# Substitutions in a nanobody against a PilZ domain-containing protein

The target is a PilZ domain-containing protein from Thalassobacillus.

Target sequence: MYYRRNEAFRYSFEPNLAAKFIANTSEQTKGELHILDISLHGMKVNLPAHPYQKGDKIFIQFMLVNQQFDVDGEIVWLKPLGKKVQAGVQLSTTESVRKQLVDQLKVYAKKKNDSAG

Starting nanobody, numbered sequentially along its chain: QVQLQESGGGLVQAGGSLRLSCAASGSITIYGPVTWYRQAPGKQREWVATMAVFEPETYASSVEGRFTLSRDNAKNTVYLQMNSLKPEDTAVYYCNLRRNNVDYWGQGTQVTVSS

This is the structural model for those sequences.
């Protein structure tokens, strides 16, 4: 886990974390994405290729250790990378969900560190 | 915060149709699971139908074949199309969103089916 300015919480997944999603495109695009990193208010993700737009709403479901998270978000930037699209997602979470997220990320990081050791 | 608003209820003769709407406002989408319940006077709230995210929709046996769920992403709205209505369908209908073990409910919409 990496802290910047004591006020920020941010975790980078290695390997990237698989998740399920549905986006508000005209075709109701859904499938699997990979989360590259997550903070209390945002994610960087790799999406399967599709003509997404800034402002598109997205629902993302992922598992950390023993807890499923269901988060709503909005695409705020896009970077096409050929067969995939990298995107920034601004998350709409409650304080309770953010606390649970921090707790589960700490457990996840500890388990990963123990396995690497 | 999340606000859910049901609408589309009313009085209809047996055999008629109504379409209920569940619209979400604020920052939450209706792309997660959405469930309809109904409650008749003096009875417990009963499950009617669930619009799943990654699985097919499911319906209570009493409404299967007559009720159909759909979603309009642009309006952030889930619909319950109710056909072949019976007096037994008379109830207040509620939509429910569940996120991370928190339930969000609308205020309900009255459906009355006359014989």
């Amino acid at each position: 886990m990496y802290y910047r300015r004591n006020e920020a919480f941010r975790y980078s997944f290695e390997p990237n974390l698989a998740a399920k999603f549905i986006a508000n495109t005209s075709e109701q695009t859904k499938g699997e994405l990979h989360i590259l990193d997550i903070s209390l208010h945002g994610m960087k993700v790799n999406l399967p290729a599709h003509p997404y737009q800034k402002g598109d709403k997205i629902f993302i479901q992922f598992m950390l250790v023993n807890q499923q998270f269901d988060v709503d978000g909005e695409i705020v930037w896009l970077k096409p990378l050929g067969k995939k699209v990298q995107a920034g997602v601004q998350l709409s979470t409650t304080e309770s969900v953010r606390k649970q997220l921090v707790d589960q990320l700490k457990v996840y990081a500890k388990k990963k560190n123990d396995s690497a050791g | 915060q999340v606000q859910l608003q049901e609408s589309g209820g009313g009085l209809v003769q047996a055999g008629g149709s109504l379409r209920l709407s569940c619209a979400a406002s604020g920052s939450i989408t209706i792309y997660g699971p959405v469930t309809w319940y109904r409650q008749a006077p003096g009875k417990q709230r009963e499950w009617v139908a669930t619009m799943a995210v990654f699985e097919p929709e499911t319906y209570a046996s009493s409404v299967e074949g007559r009720f159909t769920l759909s979603r309009d992403n642009a309006k952030n709205t889930v619909y319950l199309q109710m056909n072949s209505l019976k007096p037994e369908d008379t109830a207040v209908y509620y939509c429910n969103l569940r996120r991370n073990n928190v339930d969000y409910w609308g205020q309900g919409t009255q459906v009355t089916v006359s014989s």

All structures and outcomes here come from computation and have not been measured experimentally.

## S27->F + Y31->H

Problem: Would you expect S27->F + Y31->H to destabilise the binder–target complex?

Solution: No, predicted stability stays about the same. In CDR1, F27 rests against target S92 and T94, where serine only grazed S92 and D72. H31 keeps target I22 and F59 and hydrogen-bonds to N24, but loses K57. Gains and losses may cancel, and the starting design remains the running best.

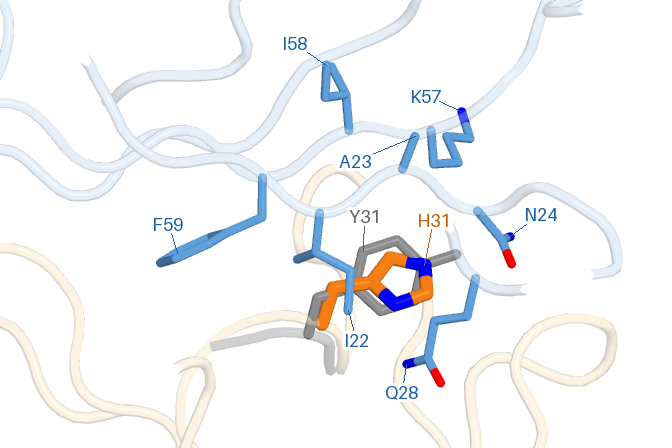
Y31->H beside target I22, N24, K57 and F59, with the old side chain gray, the new one orange and target residues blue. In every panel, a dashed line is a polar contact in that particular model; the discussion ignores those that don't recur across predictions.

## G26->Q + F54->W + R99->N + N100->I

Problem: Does G26->Q + F54->W + R99->N + N100->I give better predicted affinity than the running best has?

Solution: No, predicted affinity is far poorer, and no reliable complex emerges. G26 had no stable contact, but F54 lay against target K20, F21 and Q61, R99 formed a salt bridge with target D72, and N100 hydrogen-bonded to target D70's backbone. The loss cannot be assigned to one substitution.

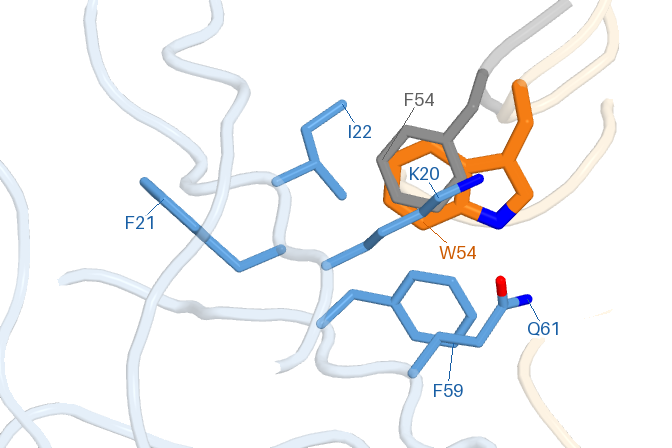
F54->W beside target K20, F21 and Q61.

## I28->V + T29->Q + P33->K + N101->R

Problem: Is I28->V + T29->Q + P33->K + N101->R likely to make the binder stickier?

Solution: Yes, likely stickier, and this becomes the running best. In CDR3, the long R101 reaches target Q67, where asparagine had no lasting contact, and R99 gains a hydrogen bond to target D70's backbone. In CDR1, Q29 gives up threonine's hydrogen bonds to target D72, V28 still only brushes that residue, and position 33 stays off the interface. The CDR3 gains may explain the result, but no substitution is isolated.

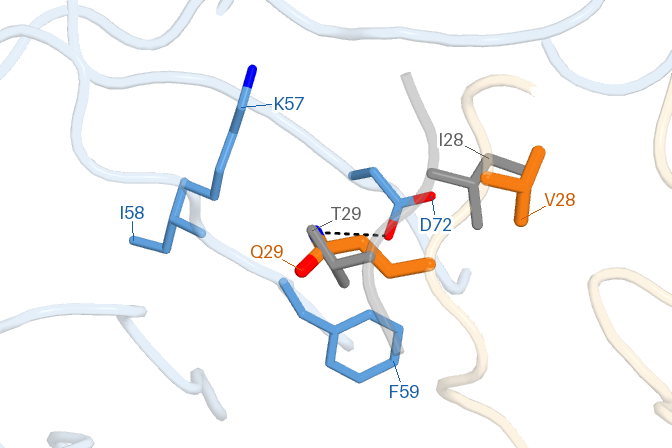
T29->Q + I28->V near target K57, I58 and D72.

## N100->Y

Problem: Claim: the N100->Y variant is predicted to bind better than the running best. Agree or disagree?

Solution: Disagree; it is predicted to bind far worse and cannot be placed reliably. N100 in CDR3 hydrogen-bonded to target D70's backbone and fitted against D70 and V97. A bulky ring probably cannot reproduce that compact polar fit.

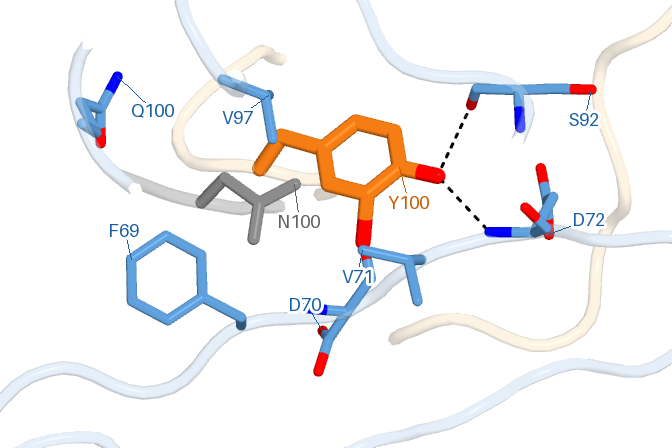
N100->Y near target D70, V97 and Q100.

## Q29->M

Problem: Would you expect Q29->M to destabilise the complex?

Solution: No, stability likely stays the same, so Q29 is retained. Methionine settles against target K57 and D72, which glutamine only skimmed, and its backbone hydrogen-bonds to D72. The extra contacts bring no clear benefit.

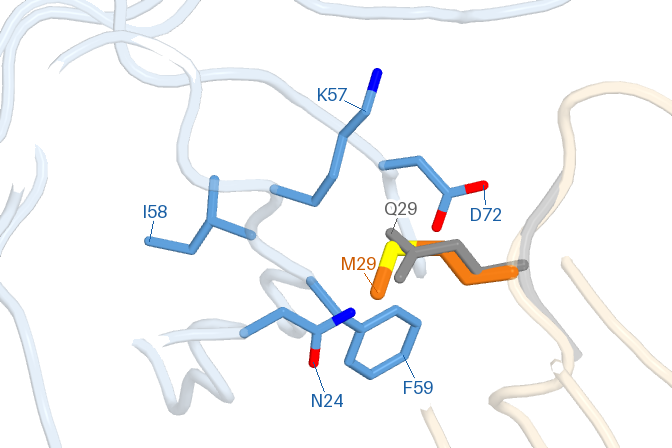
Q29->M beside target K57 and D72.

## G32->P

Problem: Does G32->P give better predicted affinity than the running best has?

Solution: Yes, predicted affinity is better, and P32 is carried forward. Proline presses against target F59 and D70, which glycine hardly reached, and may also stiffen CDR1 in a useful shape. Binder Q29 gains a hydrogen bond to target I58's backbone. The backbones of binder V53 and N100 bond to target K30 and D70 respectively, although V53 leaves target F59.

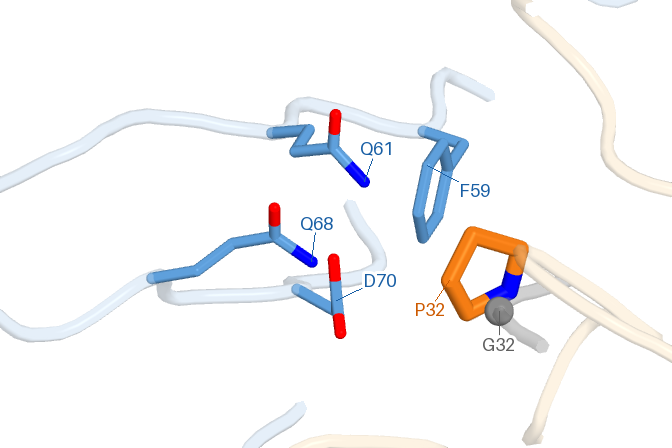
G32->P beside target F59 and D70.

## E57->D

Problem: Is E57->D likely to make the binder stickier?

Solution: No, binding is likely unchanged, and E57 stays. Neither acid makes a lasting target contact from this CDR2 position, so their difference in length probably matters little.

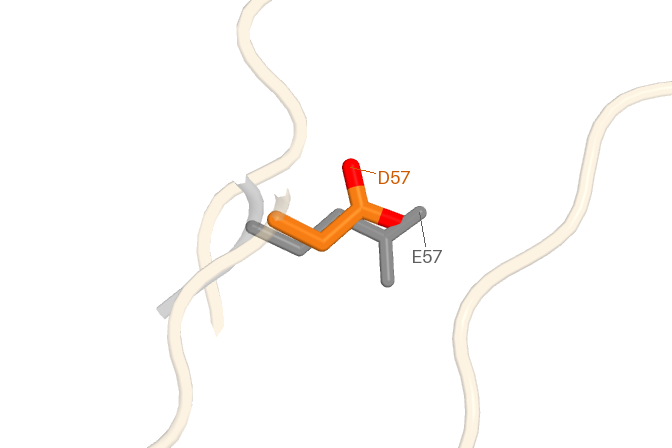
E57->D, with no target residue close enough to draw.

## Q29->L + N100->G

Problem: Claim: Q29->L + N100->G makes a better predicted binder than the running best. Agree or disagree?

Solution: Disagree; predicted binding is far worse. L29, whose side chain cannot hydrogen-bond, loses target I58 and D72 and lies against N24 instead. G100 loses the hydrogen bonds to target D70 and the contact with V97. Both loops shed polar anchors, so either substitution could be responsible.

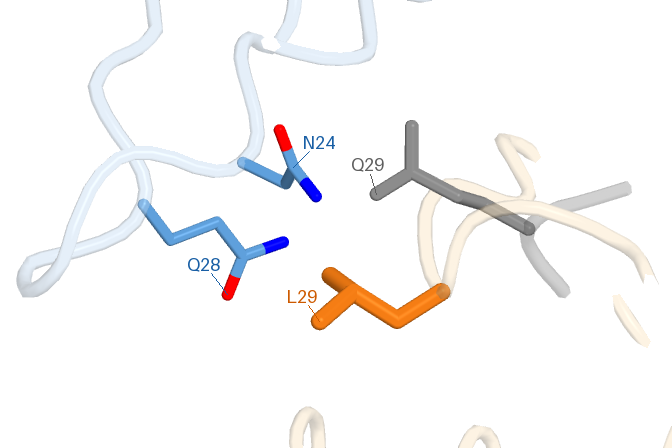
Q29->L near target N24 and Q28, with the old binder overlaid on the new pose.

## F54->L

Problem: Would you expect F54->L to destabilise the complex?

Solution: Yes, the complex is likely destabilised. F54 in CDR2 covered target K20, F21, F59 and Q61. Leucine keeps only K20 of these and turns to target K30 and G31, while binder V53 loses its hydrogen bond to K30. This strand surface seems to prefer a flat ring to a branched chain.

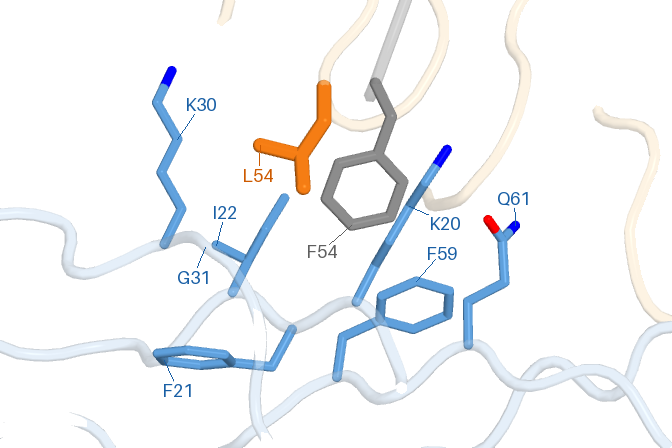
F54->L among target K20, F21, K30, G31, F59 and Q61.

## V28->Y

Problem: Does V28->Y give better predicted affinity than the running best has?

Solution: No, predicted affinity is about equal, so V28 stays. Like valine, tyrosine merely brushes target D72. Changes elsewhere may balance: binder R101 gains a hydrogen bond to target Q67, while Q29 loses one to target D72.

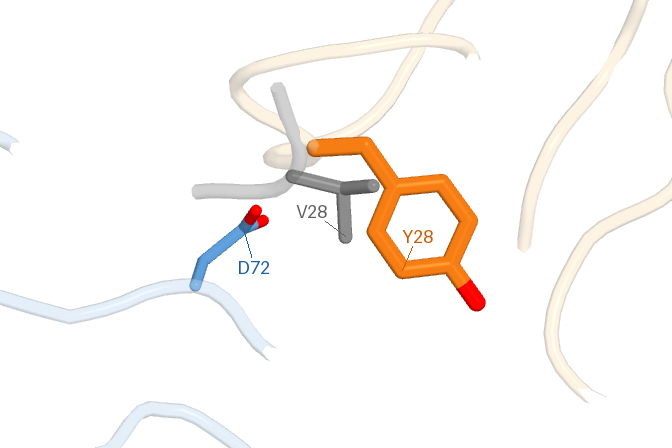
V28->Y near target D72.

## Y31->L + A52->V

Problem: Is Y31->L + A52->V likely to make the binder stickier?

Solution: Yes, likely stickier, and both join the running best. Neither L31 in CDR1 nor V52 in CDR2 makes a stable target contact, although Y31 lay on target I22 and F59. The benefit therefore seems indirect. Binder I30 now meets target I22, while Q29 reaches target K57 and exchanges a hydrogen bond to D72 for one to G73's backbone. Which substitution drives this is unresolved.

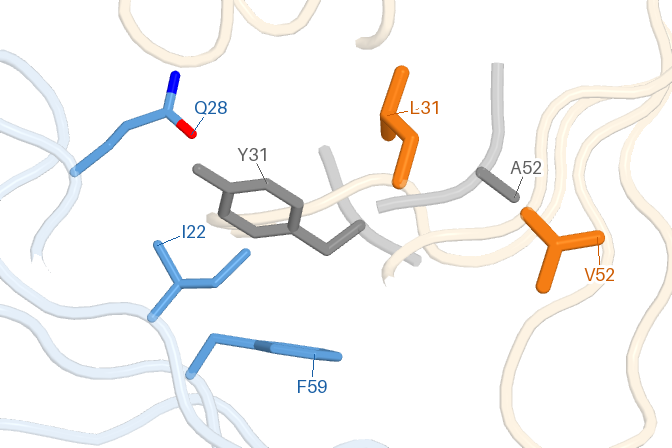
Y31->L + A52->V with target I22, Q28 and F59.

## F54->A

Problem: Claim: the F54->A variant is predicted to bind better than the running best. Agree or disagree?

Solution: Disagree; it is predicted to bind far worse, with no dependable placement. The ring spanned target K20, F21, I22, F59 and Q61, a surface that a methyl group cannot cover. Together with the leucine result, this suggests F54 is a main anchor.

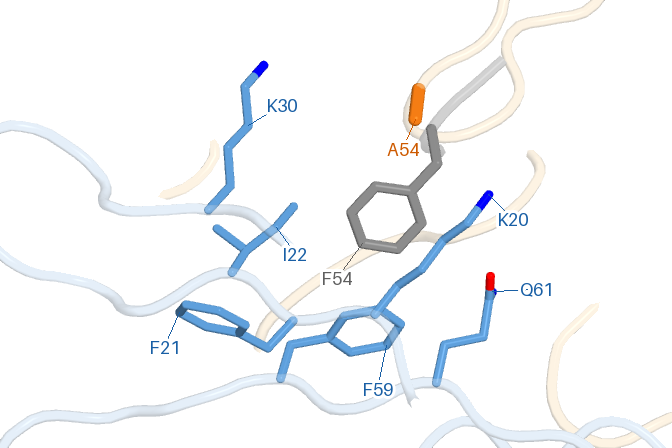
F54->A beside target K20, F21, I22, F59 and Q61.

## I30->L + F54->Y + R99->K + N100->K

Problem: Would you expect I30->L + F54->Y + R99->K + N100->K to destabilise the complex?

Solution: Yes, it is likely destabilised greatly, and its geometry becomes uncertain. Binder I30 and F54 shared target I22 and F59, while R99 and N100 both bonded to target D70's backbone. Three substitutions look conservative, but even lysine, which keeps arginine's charge, lacks its spread of hydrogen-bond donors. Their separate costs are unknown.

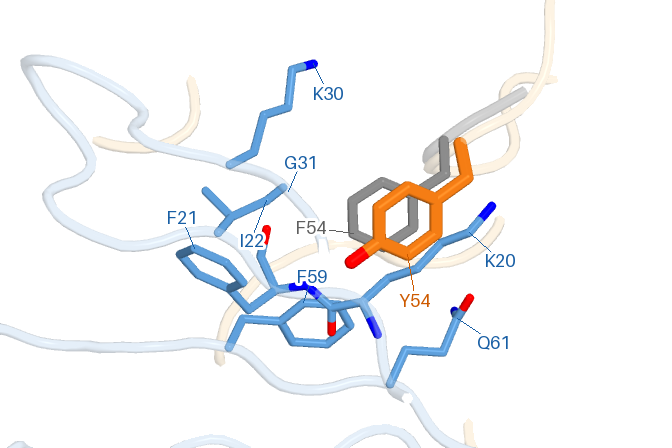
F54->Y near target K20, F21 and F59, with the variant overlaid on the earlier pose.

## N100->R

Problem: Does N100->R give better predicted affinity than the running best has?

Solution: No, predicted affinity is far poorer, with no convincing binding mode. A positive charge might seem suited to target D70, but asparagine bonded to that residue's backbone while nestling against target V97. Arginine is probably too long for this arrangement.

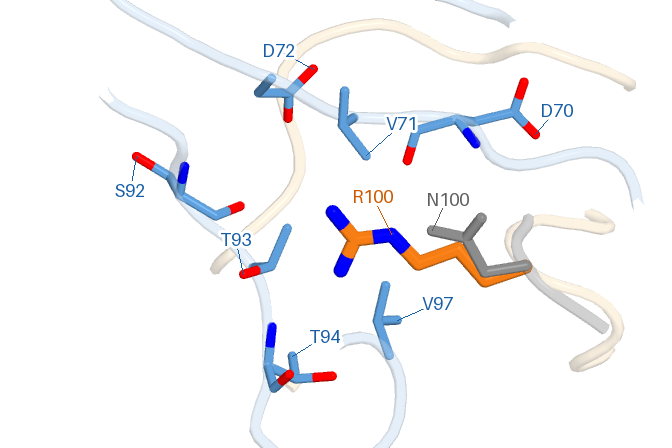
N100->R near target D70, D72 and V97, with the variant overlaid on the earlier pose.

## Q29->L + P32->W + N100->H + R101->Q

Problem: Is Q29->L + P32->W + N100->H + R101->Q likely to make the binder stickier?

Solution: No, likely far less sticky. W32 adds contact with target F59 and Q61, and H100 keeps a bond to target D70's backbone. However, L29 loses the hydrogen bonds to target I58, D72 and G73, Q101 releases target Q67, and R99 leaves target D70. The added packing apparently cannot replace this polar network.

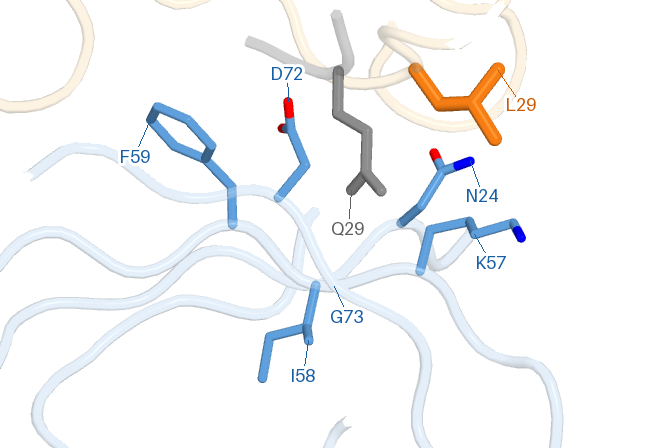
Q29->L near target K57, I58, D72 and G73.

## Q29->T

Problem: Claim: Q29->T makes a better predicted binder than the running best. Agree or disagree?

Solution: Disagree; predicted binding is worse. Restoring the starting threonine gives a hydrogen bond to target D72, but forfeits K57 and the bonds to the I58 and G73 backbones. Glutamine's longer reach seems to matter in this version of CDR1.

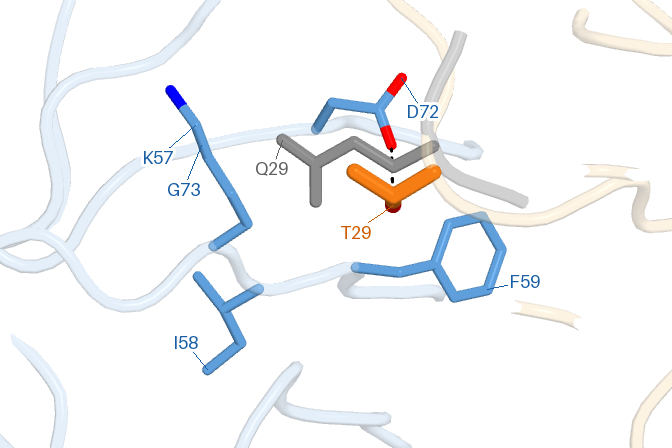
Q29->T beside target K57, I58, D72 and G73.

## S27->D + Q29->I + P32->S + R99->F

Problem: Would you expect S27->D + Q29->I + P32->S + R99->F to destabilise the complex?

Solution: Yes, the predicted loss is large, and no trustworthy pose remains. F99 cannot form arginine's salt bridge with target D72, and D27 may repel that same acid. I29 lacks the amide that bonded to the target's backbone, and S32 removes the ring that rested on target D70. Any of these could contribute.

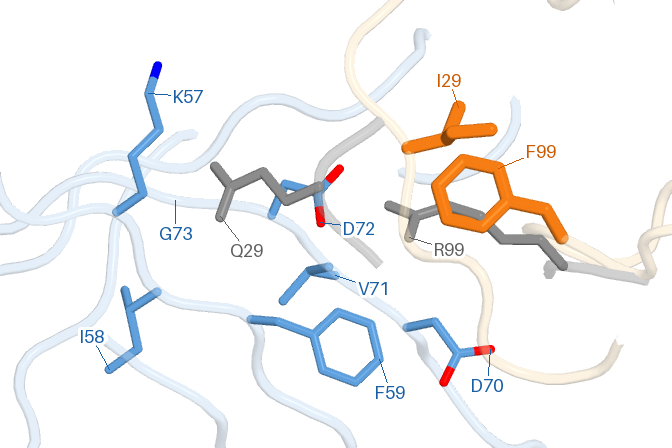
Q29->I + R99->F near target I58, D70, D72 and G73, overlaid on the earlier pose.

## I30->M + R99->Y + N100->H + R101->S

Problem: Does I30->M + R99->Y + N100->H + R101->S give better predicted affinity than the running best has?

Solution: No, predicted affinity is far poorer, and the binder shifts position. M30 preserves contact with target I22 and F59. Y99 and H100 both hydrogen-bond to target D72, but the salt bridge and the bonds to D70's backbone disappear, and S101 misses target Q67. This points to CDR3 without isolating a substitution.

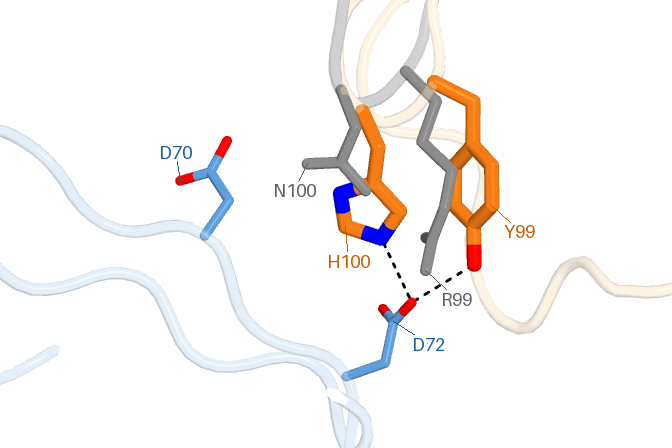
N100->H + R99->Y near target D70 and D72, with the old binder overlaid on the new pose.

## Q29->S

Problem: Is Q29->S likely to make the binder stickier?

Solution: No, likely less sticky, so Q29 stays. Serine hydrogen-bonds to target D72 through both side chain and backbone, yet loses target K57, I58 and G73. Like threonine, it is polar but probably too short.

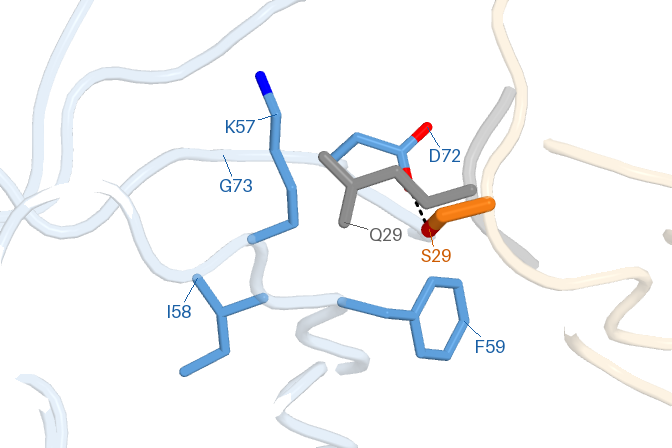
Q29->S beside target K57, I58, D72 and G73.

## What this target wants from a binder

The best design overall carries I28->V + T29->Q + Y31->L + G32->P + P33->K + A52->V + N101->R and is predicted to bind far better than the start, with a confidently modelled interface.

Final sequence: QVQLQESGGGLVQAGGSLRLSCAASGSVQILPKVTWYRQAPGKQREWVATMVVFEPETYASSVEGRFTLSRDNAKNTVYLQMNSLKPEDTAVYYCNLRRNRVDYWGQGTQVTVSS

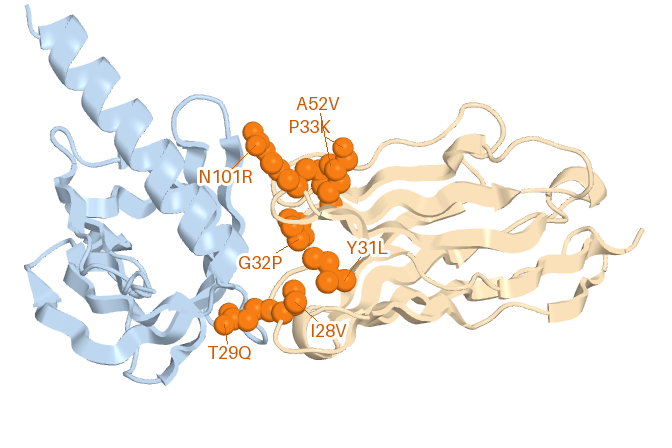
The whole final complex, with the target pale blue, the binder pale orange and side chains that differ from the start as orange spheres.

The predictions favor hydrophobic cover over the target's strands. Binder F54 supplies a ring across target K20, F21, I22, F59 and Q61, with I30 sharing I22 and F59. Proline at binder position 32 rests on target D70 and may steady CDR1.

They also favor polar side chains of suitable length, several of which bond to the target's backbone. Binder Q29 reaches target I58 and G73, and the compact N100 bonds to target D70. R99 links target D70 and D72, and R101 meets target Q67, although both arginines were only ever changed alongside other residues.

The predictions argue against shrinking F54, replacing N100 with a large side chain, or shortening Q29, and every design that replaces R99 fares far worse. Substitutions at the fringe or off the interface, such as V28->Y and E57->D, can make little difference, but Y31->L + A52->V suggests that residues without target contacts can still help position those that have them.